# Changes to a nanobody designed against a DUF2087 domain-containing protein

Target, a DUF2087 domain-containing protein from Clostridia: MLFERGLAMIKDKYKVTKEESEKVFINYFKVENGNEILSTLPSKEKKKVIVLKYIMKNFEASKKYDYKQINRKLKEIYSDYATIRRHLIDYGFMERTRDCKYYWVNERM

Starting nanobody binder, numbered sequentially rather than by an antibody scheme: QVQLQESGGGLVQPGGSLRLSCAASGTLSDYGVMGWYRQAPGKERELVASITSKGITQYAESVEGRFTISRDNVKNTLYLQMNSLKPEDTAMYYCRDLSEPSWGQGTQVTVSS

Structure prediction before any mutation:
């Protein structure tokens, strides 16, 4: 249904095997100074979903992050953190206030 | 249901060794990339080491050469052998399947003279 599809979040669009997740981690992340650093943002949507799932473990459920806090966390992961932040909202991993002052984990997972 | 149980932490002198264990429950999924994280007081959690299902490992620079991650896929148990421990290794240590959102309770490692 178009209505159900319109409500479906991109984060839930794909069935992802453990092998696929493992390949994305190996190919797109490295560990530097205890941080999981994203080397490049994949161009394909399924791989982006996998990357964003790994990034989400840096955020606590039930916690609200102001704009500075979310940017600080994402900057430690990838230099173009604004693109990551936009994708986290667009893909349904996080929600925000209309004025973009506060962000939080989408618990409808 | 993922249920991970860390053990093996304790108080140790600088230069000492500890072996951490992480037992996964009977919830049967093919575990992907597994890792050990640590969180020192007042700091963010950091990834210490990771290992793939095929045994490919990565380490944080601060522990490379001193720590060894390993996994026993039959027993669903992840290990972290920690040698040449330093006071800065003091932290709560957690194991995790990196593709899953859940965290265990952690096991405390304290390195102090």
């Amino acid at each position: 249904m178009l209505f159900e599809r319109g409500l479906a979040m991109i984060k839930d669009k794909y069935k992802v095997t453990k092998e696929e997740s493992e390949k994305v981690f190996i190919n797109y992340f490295k560990v530097e100074n205890g941080n999981e650093i994203l080397s490049t943002l994949p161009s394909k949507e399924k791989k982006k979903v996998i990357v964003l799932k790994y990034i989400m473990k840096n955020f606590e459920a039930s916690k609200k992050y102001d704009y500075k806090q979310i940017n600080r966390k994402l900057k430690e992961i990838y230099s173009d953190y604004a693109t990551i932040r936009r994708h986290l909202i667009d893909y349904g991993f996080m929600e925000r206030t209309r004025d973009c002052k506060y962000y939080w984990v989408n618990e409808r997972m | 249901q993922v249920q991970l149980q860390e053990s093996g932490g304790g108080l140790v002198q600088p230069g000492g060794s500890l072996r951490l264990s992480c037992a996964a429950s009977g919830t049967l999924s093919d575990y992907g990339v597994m890792g050990w994280y640590r969180q020192a007081p007042g700091k963010e959690r950091e990834l210490v080491a990771s290992i793939t299902s095929k045994g490919i490992t990565q380490y944080a620079e601060s522990v490379e050469g001193r720590f060894t991650i390993s996994r026993d896929n039959v027993k669903n148990t992840l290990y972290l052998q920690m040698n040449s421990l330093k006071p800065e290794d003091t932290a709560m240590y957690y194991c995790r399947d990196l593709s899953e959102p859940s965290w265990g309770q952690g096991t405390q490692v304290t390195v102090s003279s």

All structures and outcomes here are computed predictions, not laboratory measurements.

Candidate 1. According to the prediction, p.Thr52His+p.Gln58Trp makes the binder worse at holding the target. In the starting design, which serves as the parent sequence, CDR2 residue Thr52 rests against target Glu22 and Ile26, while binder Gln58 grazes target Phe25, Phe29, Lys30 and Val31. The candidate cannot be placed reliably on the target. The larger rings may crowd this surface, but their effects cannot be separated.

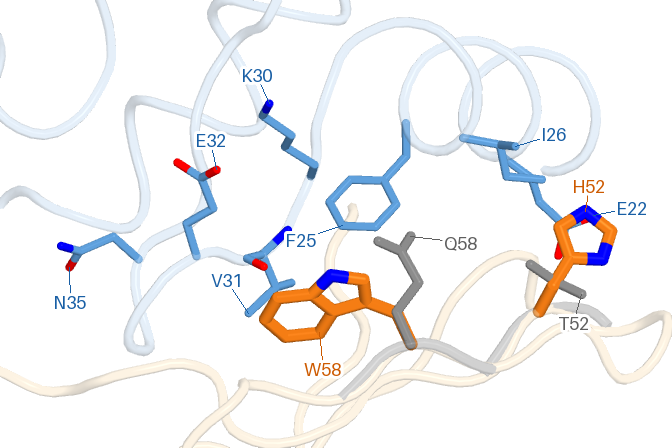
Changes p.Thr52His+p.Gln58Trp, overlaid on the parent's pose near target Glu22, Phe25, Ile26 and Val31, with old side chains gray, new ones orange and target residues blue. Throughout, dashed lines are the polar contacts of just the one model drawn; only those that persist from model to model count as bonds in the text.

Candidate 2. For p.Gly32Pro, the predicted verdict is an impaired binder. Gly32, in CDR1, lightly contacts target Lys18 and Glu22, and with proline no dependable binding arrangement emerges. Proline adds bulk and restricts the backbone, either of which could disturb a loop lying close to the target helix.

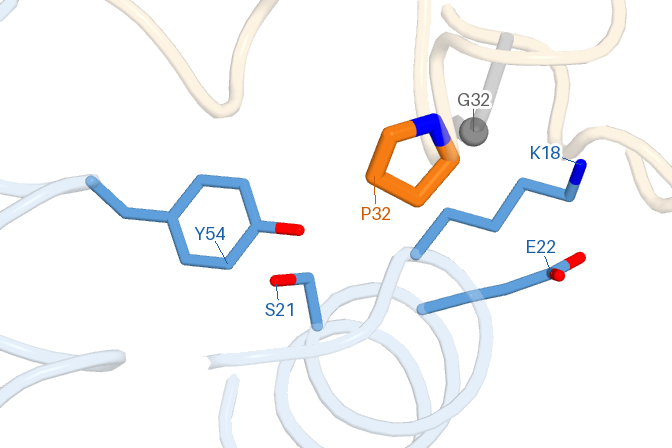
Change p.Gly32Pro beside target Lys18, Ser21, Glu22 and Tyr54.

Candidate 3. The p.Tyr59Glu variant's predicted engagement with the target likely remains steady. Tyr59, in CDR2, only brushes target Val31, and glutamate makes no lasting contact. That marginal contact appears dispensable in this background, and the parent sequence is retained.

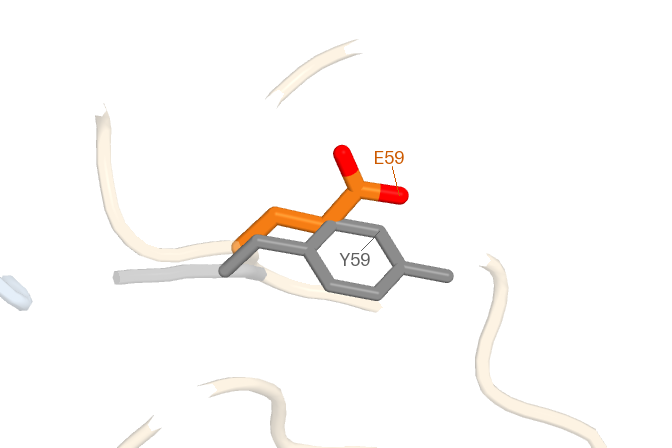
Change p.Tyr59Glu, with no target residue near enough to draw.

Candidate 4. Once p.Ser53Arg+p.Asp97Ser is made, the binder is expected to grip the target more loosely than the parent sequence does. Ser53, in CDR2, hydrogen-bonds to target Glu22 through both backbone and side chain, whereas Asp97, in CDR3, has no stable target contact. The candidate's placement is uncertain. Arginine complements glutamate in charge but may be too long to reproduce serine's geometry, although the CDR3 change could also contribute.

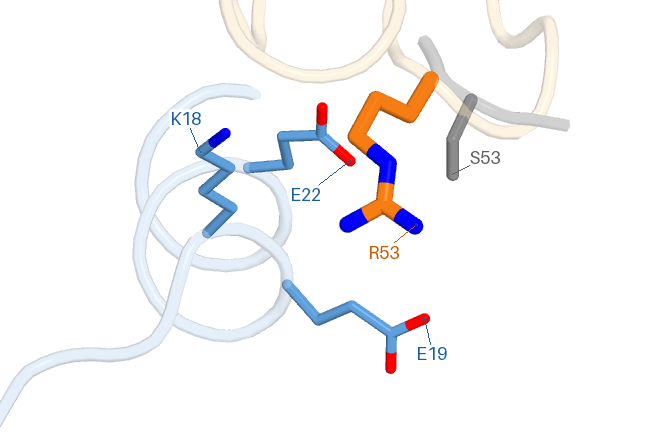
Change p.Ser53Arg beside target Lys18, Glu19 and Glu22.

Candidate 5. According to the prediction, p.Gly32Leu weakens the binder's hold on the target. Glycine's light contacts with target Lys18 and Glu22 give way to a poorly defined complex. Since leucine and proline are each unfavorable alone, the position probably needs glycine's small size or backbone freedom.

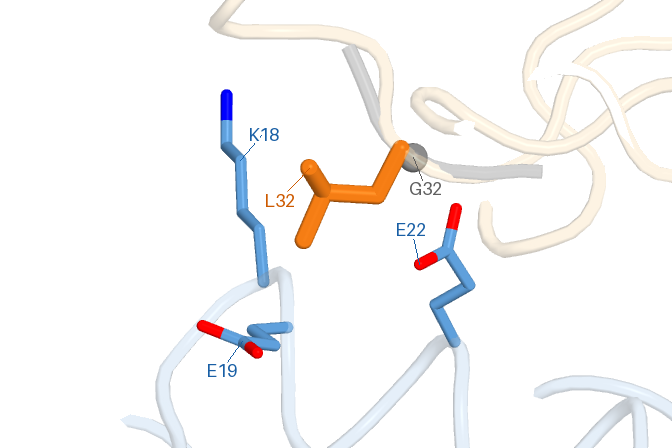
Change p.Gly32Leu beside target Lys18, Glu19 and Glu22.

Candidate 6. For p.Ser53Gly+p.Ser99Arg, the computed verdict is an impaired binder. Glycine removes the binder hydroxyl that bonds to target Glu22, and arginine puts a long, charged chain where CDR3 residue Ser99 skims target Tyr54. No reliable pose results. Loss of the hydroxyl is a plausible cause, but it is not tested alone.

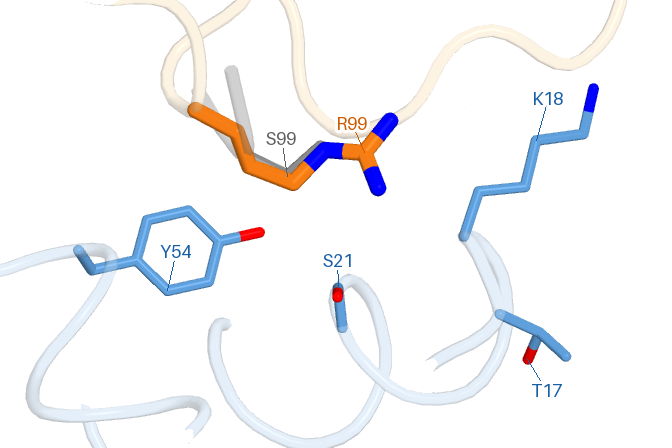
Change p.Ser99Arg beside target Thr17, Lys18, Ser21 and Tyr54.

Candidate 7. The p.Tyr31Lys+p.Leu98His variant's predicted engagement with the target likely intensifies. In CDR1, Tyr31 has no steady contact, whereas lysine just reaches target Lys18 and Glu22. In CDR3, histidine keeps leucine's packing against target Phe25 and Tyr54. Lysine may benefit from the glutamate's negative charge, and histidine's polar ring may suit the aromatic pair, but neither change can be credited alone. This candidate becomes the parent sequence.

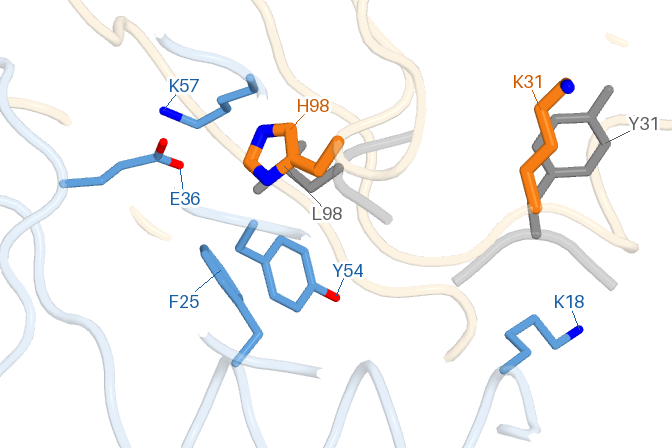
Changes p.Tyr31Lys+p.Leu98His with target Lys18, Phe25, Glu36, Tyr54 and Lys57.

Candidate 8. With p.Ser29Glu+p.Gly32Leu, the binder is expected to grip the target far more loosely than the new parent sequence does. In that parent, the backbone of CDR1 residue Ser29 hydrogen-bonds to target Lys18, and binder Gly32 still grazes target Lys18 and Glu22. The candidate has no trustworthy placement. The leucine is already unfavorable alone, so glutamate's share is unclear.

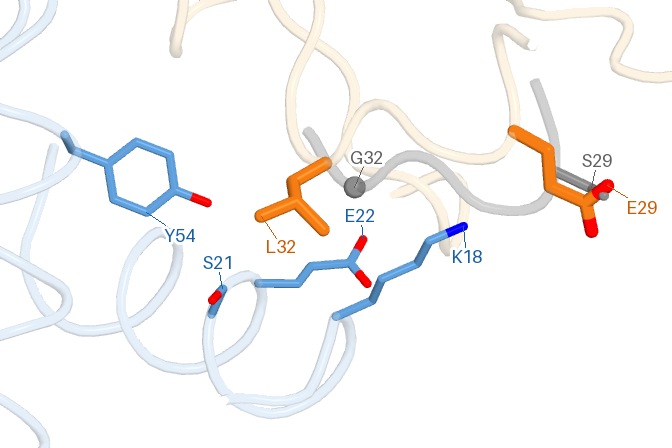
Changes p.Ser29Glu+p.Gly32Leu with target Lys18, Ser21, Glu22 and Tyr54.

Candidate 9. According to the prediction, p.Gly32Arg+p.Glu100Tyr makes the binder much worse at holding the target. Glu100, in CDR3, has no persistent target contact to lose. Arginine could in principle pair with target Glu22, yet no convincing complex forms, which is consistent with a need for glycine at binder position 32.

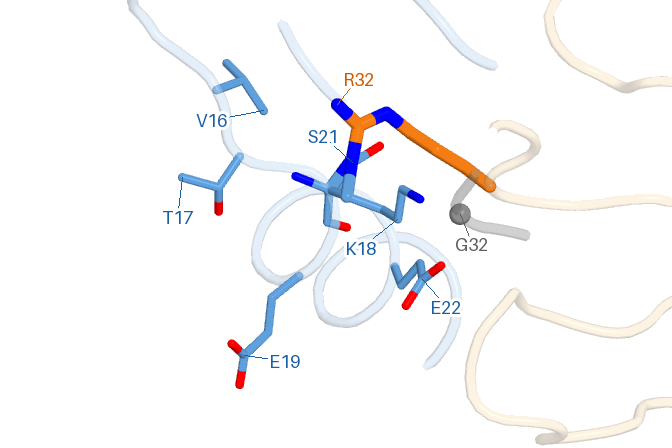
Change p.Gly32Arg beside target Lys18, Glu19, Ser21 and Glu22.

Candidate 10. For p.Lys31Tyr+p.Thr52Gly, the predicted verdict is a severely impaired binder. The first change restores the starting tyrosine, removing the lysine near target Lys18 and Glu22. The second deletes the side chain of a residue that lies against target Glu22 and Ile26. The resulting pose is uncertain, and either loss could matter.

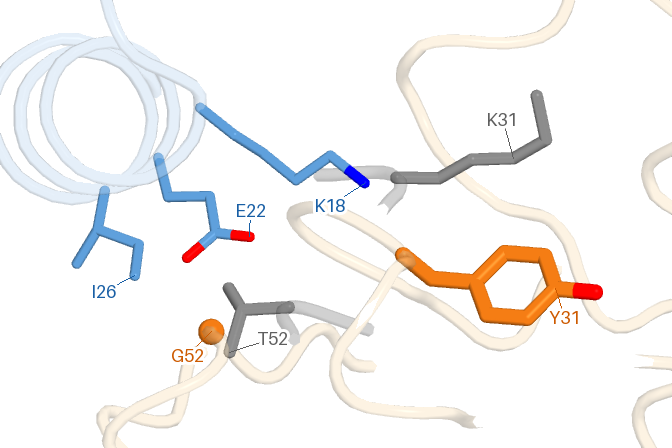
Changes p.Lys31Tyr+p.Thr52Gly with target Lys18, Glu22 and Ile26.

Candidate 11. The p.Gly32Asp+p.Gln58Phe variant's modelled engagement with the target likely fades. Aspartate brings a side chain and a negative charge close to target Glu22, while phenylalanine replaces a flexible, polar residue bordering target Phe25 and Val31. Repulsion and crowding are both possible, but the complex is too ill-defined to distinguish them.

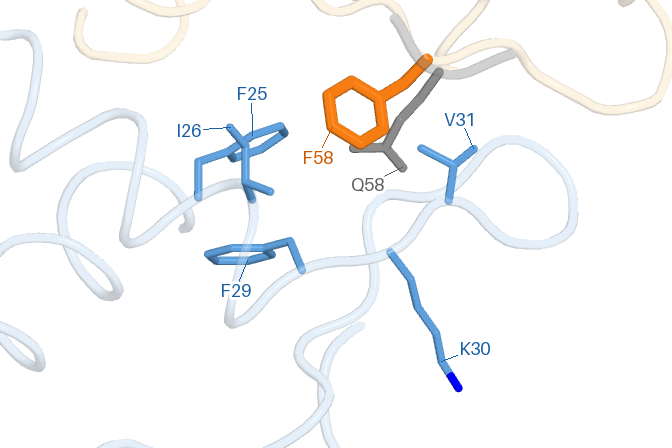
Change p.Gln58Phe beside target Phe25, Ile26, Phe29, Lys30 and Val31.

Candidate 12. Once p.Ser50Asp is made, the binder is expected to grip the target far more loosely than the parent sequence does. Ser50, in CDR2, makes only glancing contact with target Phe25, yet the variant cannot be positioned with confidence. A likely reason is the cost of partly burying a charge beside a hydrophobic ring. A light contact does not necessarily mark a tolerant position.

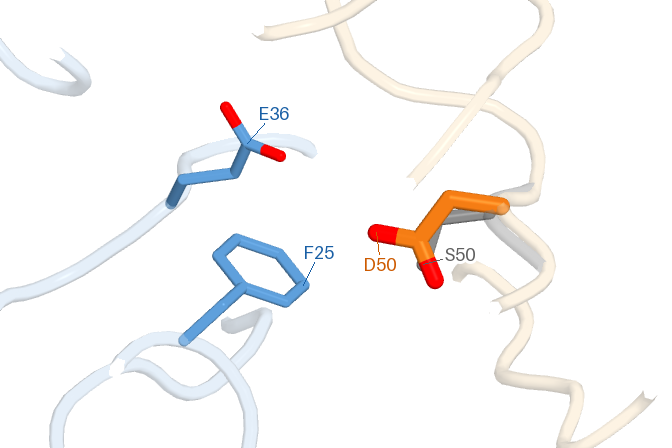
Change p.Ser50Asp, overlaid on the parent's pose near target Phe25 and Glu36.

Candidate 13. According to the prediction, p.Val33Met+p.Pro101Trp leaves the binder less able to hold the target. Val33, in CDR1, sits against target Glu22 and Phe25 and bonds to that glutamate through its backbone. Pro101, in CDR3, has little steady contact. Both replacements are larger and may fit poorly, though the candidate's own contacts cannot be established.

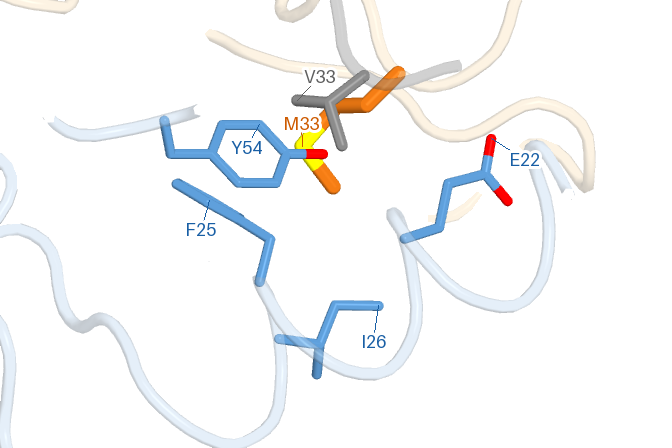
Change p.Val33Met beside target Glu22, Phe25, Ile26 and Tyr54.

Candidate 14. For p.Tyr59Glu, now made in the current parent sequence, the computed verdict is an impaired binder. Tyrosine again only brushes target Val31, but this time the glutamate variant lacks a reliable pose. The contacts do not explain the difference from candidate 3.

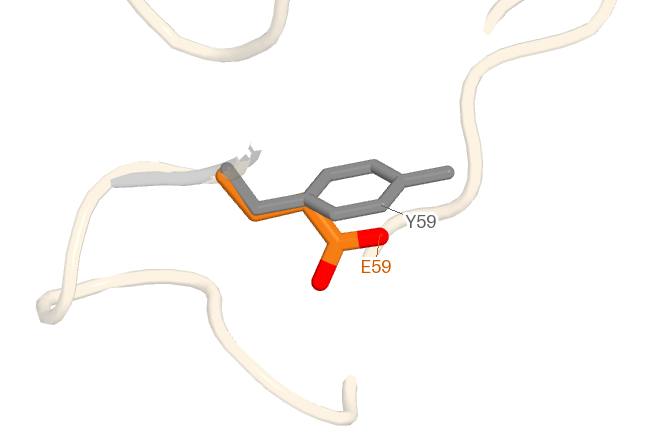
Change p.Tyr59Glu, with no target residue within drawing range.

Candidate 15. The p.Val33Ala+p.Ile56Val variant's predicted engagement with the target likely fades sharply. Both changes shorten hydrophobic binder side chains: Val33 meets target Glu22 and Phe25, and Ile56, in CDR2, meets target Ile26. No clear binding arrangement remains. Thinner packing along the target helix may be responsible, with each change's share unknown.

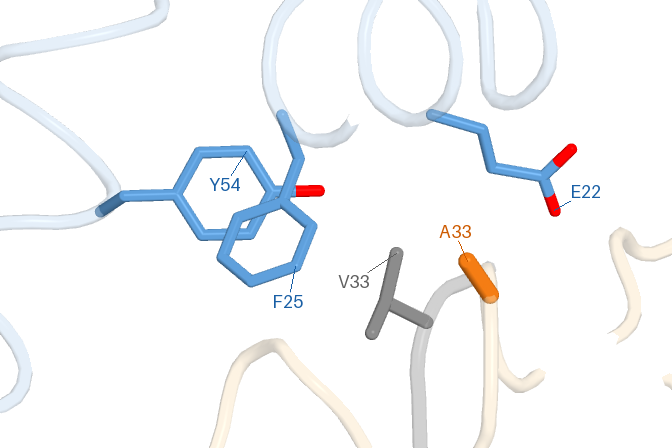
Change p.Val33Ala beside target Glu22, Phe25 and Tyr54.

Candidate 16. With p.Val33Asn+p.Thr52Tyr, the binder is expected to grip the target much more loosely than the parent sequence does. Asparagine places a polar amide where valine covers target Phe25, and tyrosine adds a large ring where threonine fits against target Glu22 and Ile26. The placement is unreliable, so mismatches in polarity and size remain inferences.

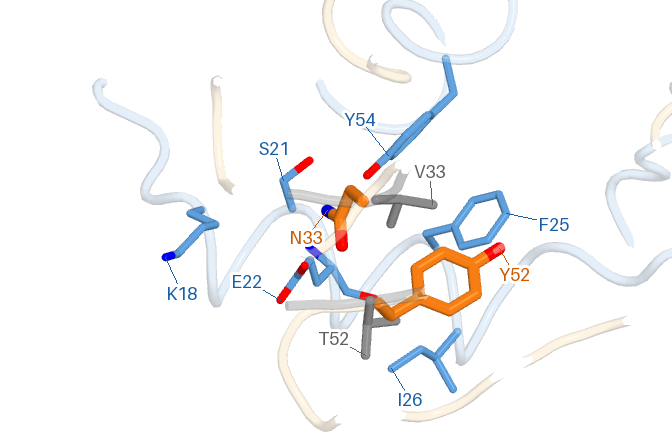
Changes p.Val33Asn+p.Thr52Tyr, overlaid on the parent's pose near target Glu22, Phe25, Ile26 and Tyr54.

Candidate 17. According to the prediction, p.Ile56Met+p.Arg96Leu makes the binder far better at holding the target. Arg96, in CDR3, lies against target Lys57 and hydrogen-bonds to its backbone. Leucine keeps the packing without the bond, and methionine gives up isoleucine's contact with target Ile26. Binder framework residue Tyr37 gains a hydrogen bond to target Tyr54 and packing against target Glu36 and Lys57, while binder Thr52 and Ser53 stop packing against target Ile26 and Lys18, respectively. Removing a positive charge beside the lysine may let this side of the interface settle closer, although neither change is isolated. This candidate becomes the parent sequence.

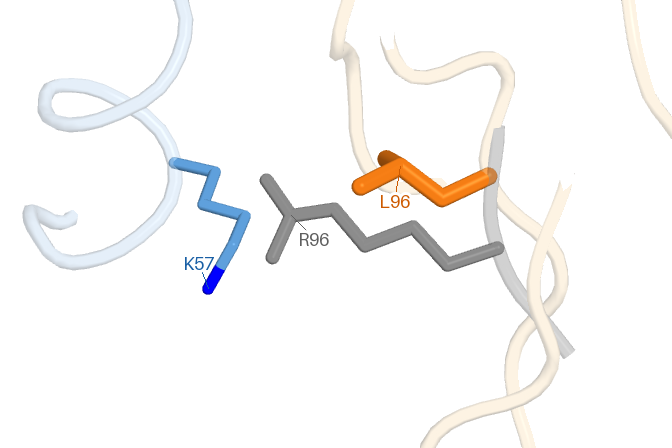
Change p.Arg96Leu beside target Lys57.

Candidate 18. For p.Ser29Ile, the predicted verdict is an improved binder. Serine's backbone bond to target Lys18 disappears, and isoleucine makes no stable target contact. Instead, that lysine gains a hydrogen bond from binder Thr27, packing from binder Lys31 and a salt bridge with binder Asp97, while binder Pro101 loses its packing against target Lys53. The benefit therefore appears indirect, perhaps through a reshaped CDR1. The change is kept.

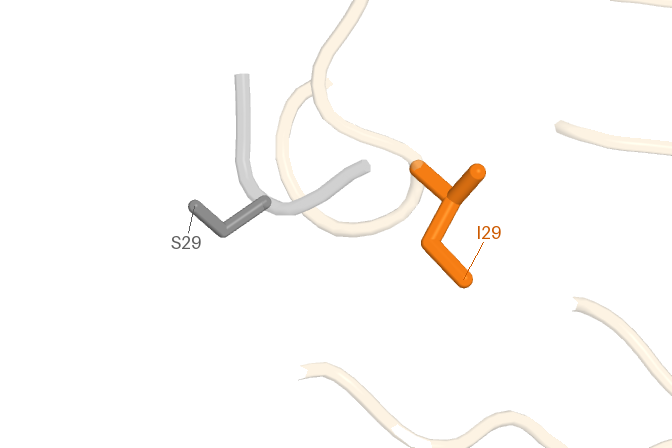
Change p.Ser29Ile, with the old binder laid onto the new pose and no target residue close enough to draw.

Candidate 18 is the best design overall. It carries p.Ser29Ile+p.Tyr31Lys+p.Ile56Met+p.Arg96Leu+p.Leu98His, has a confidently modelled interface and is predicted to hold the target far better than the starting design.

Final sequence: QVQLQESGGGLVQPGGSLRLSCAASGTLIDKGVMGWYRQAPGKERELVASITSKGMTQYAESVEGRFTISRDNVKNTLYLQMNSLKPEDTAMYYCLDHSEPSWGQGTQVTVSS

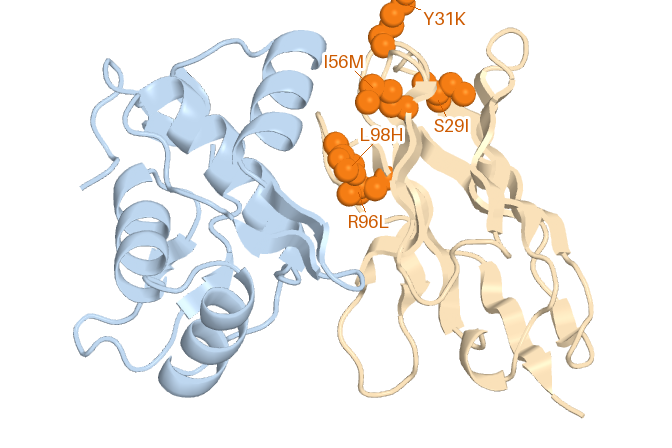
The final complex, with the target pale blue, the binder pale orange and side chains that differ from the start as orange spheres.

The predictions favor compact binder residues along the target helix bearing Glu22, Phe25 and Ile26. On the binder, this means glycine at 32, a small uncharged serine at 50, valine at 33 for packing, threonine at 52, and serine at 53 for hydrogen bonding to the glutamate. Target Lys18 is best met by polar groups, supplied by binder Thr27, Asp97 and Ser99, with binder Lys31 alongside and Ile29 apparently helping indirectly.

Target Phe25 and Tyr54 suit binder His98, whose ring contacts both and hydrogen-bonds to the tyrosine. Around target Lys57, the favored binder surface is uncharged and largely hydrophobic, formed by Leu96, Pro101, Tyr37 and Trp103. The binder framework also supplies polar links: Tyr37 bonds to target Glu36 and Tyr54, Glu44 pairs with target Lys73, and Leu47 bonds backbone to backbone with target Gly34 while resting on target Val31 and Glu36. These framework positions are not varied here, so their preferences are inferred from the modelled structure.

The predictions most clearly disfavor replacing binder Gly32 or placing aspartate at binder position 50. On the weaker evidence of paired changes, they also argue against altering the size or polarity of binder residues 33, 52 and 53, adding an aromatic ring at binder position 58, or keeping a positive charge against target Lys57.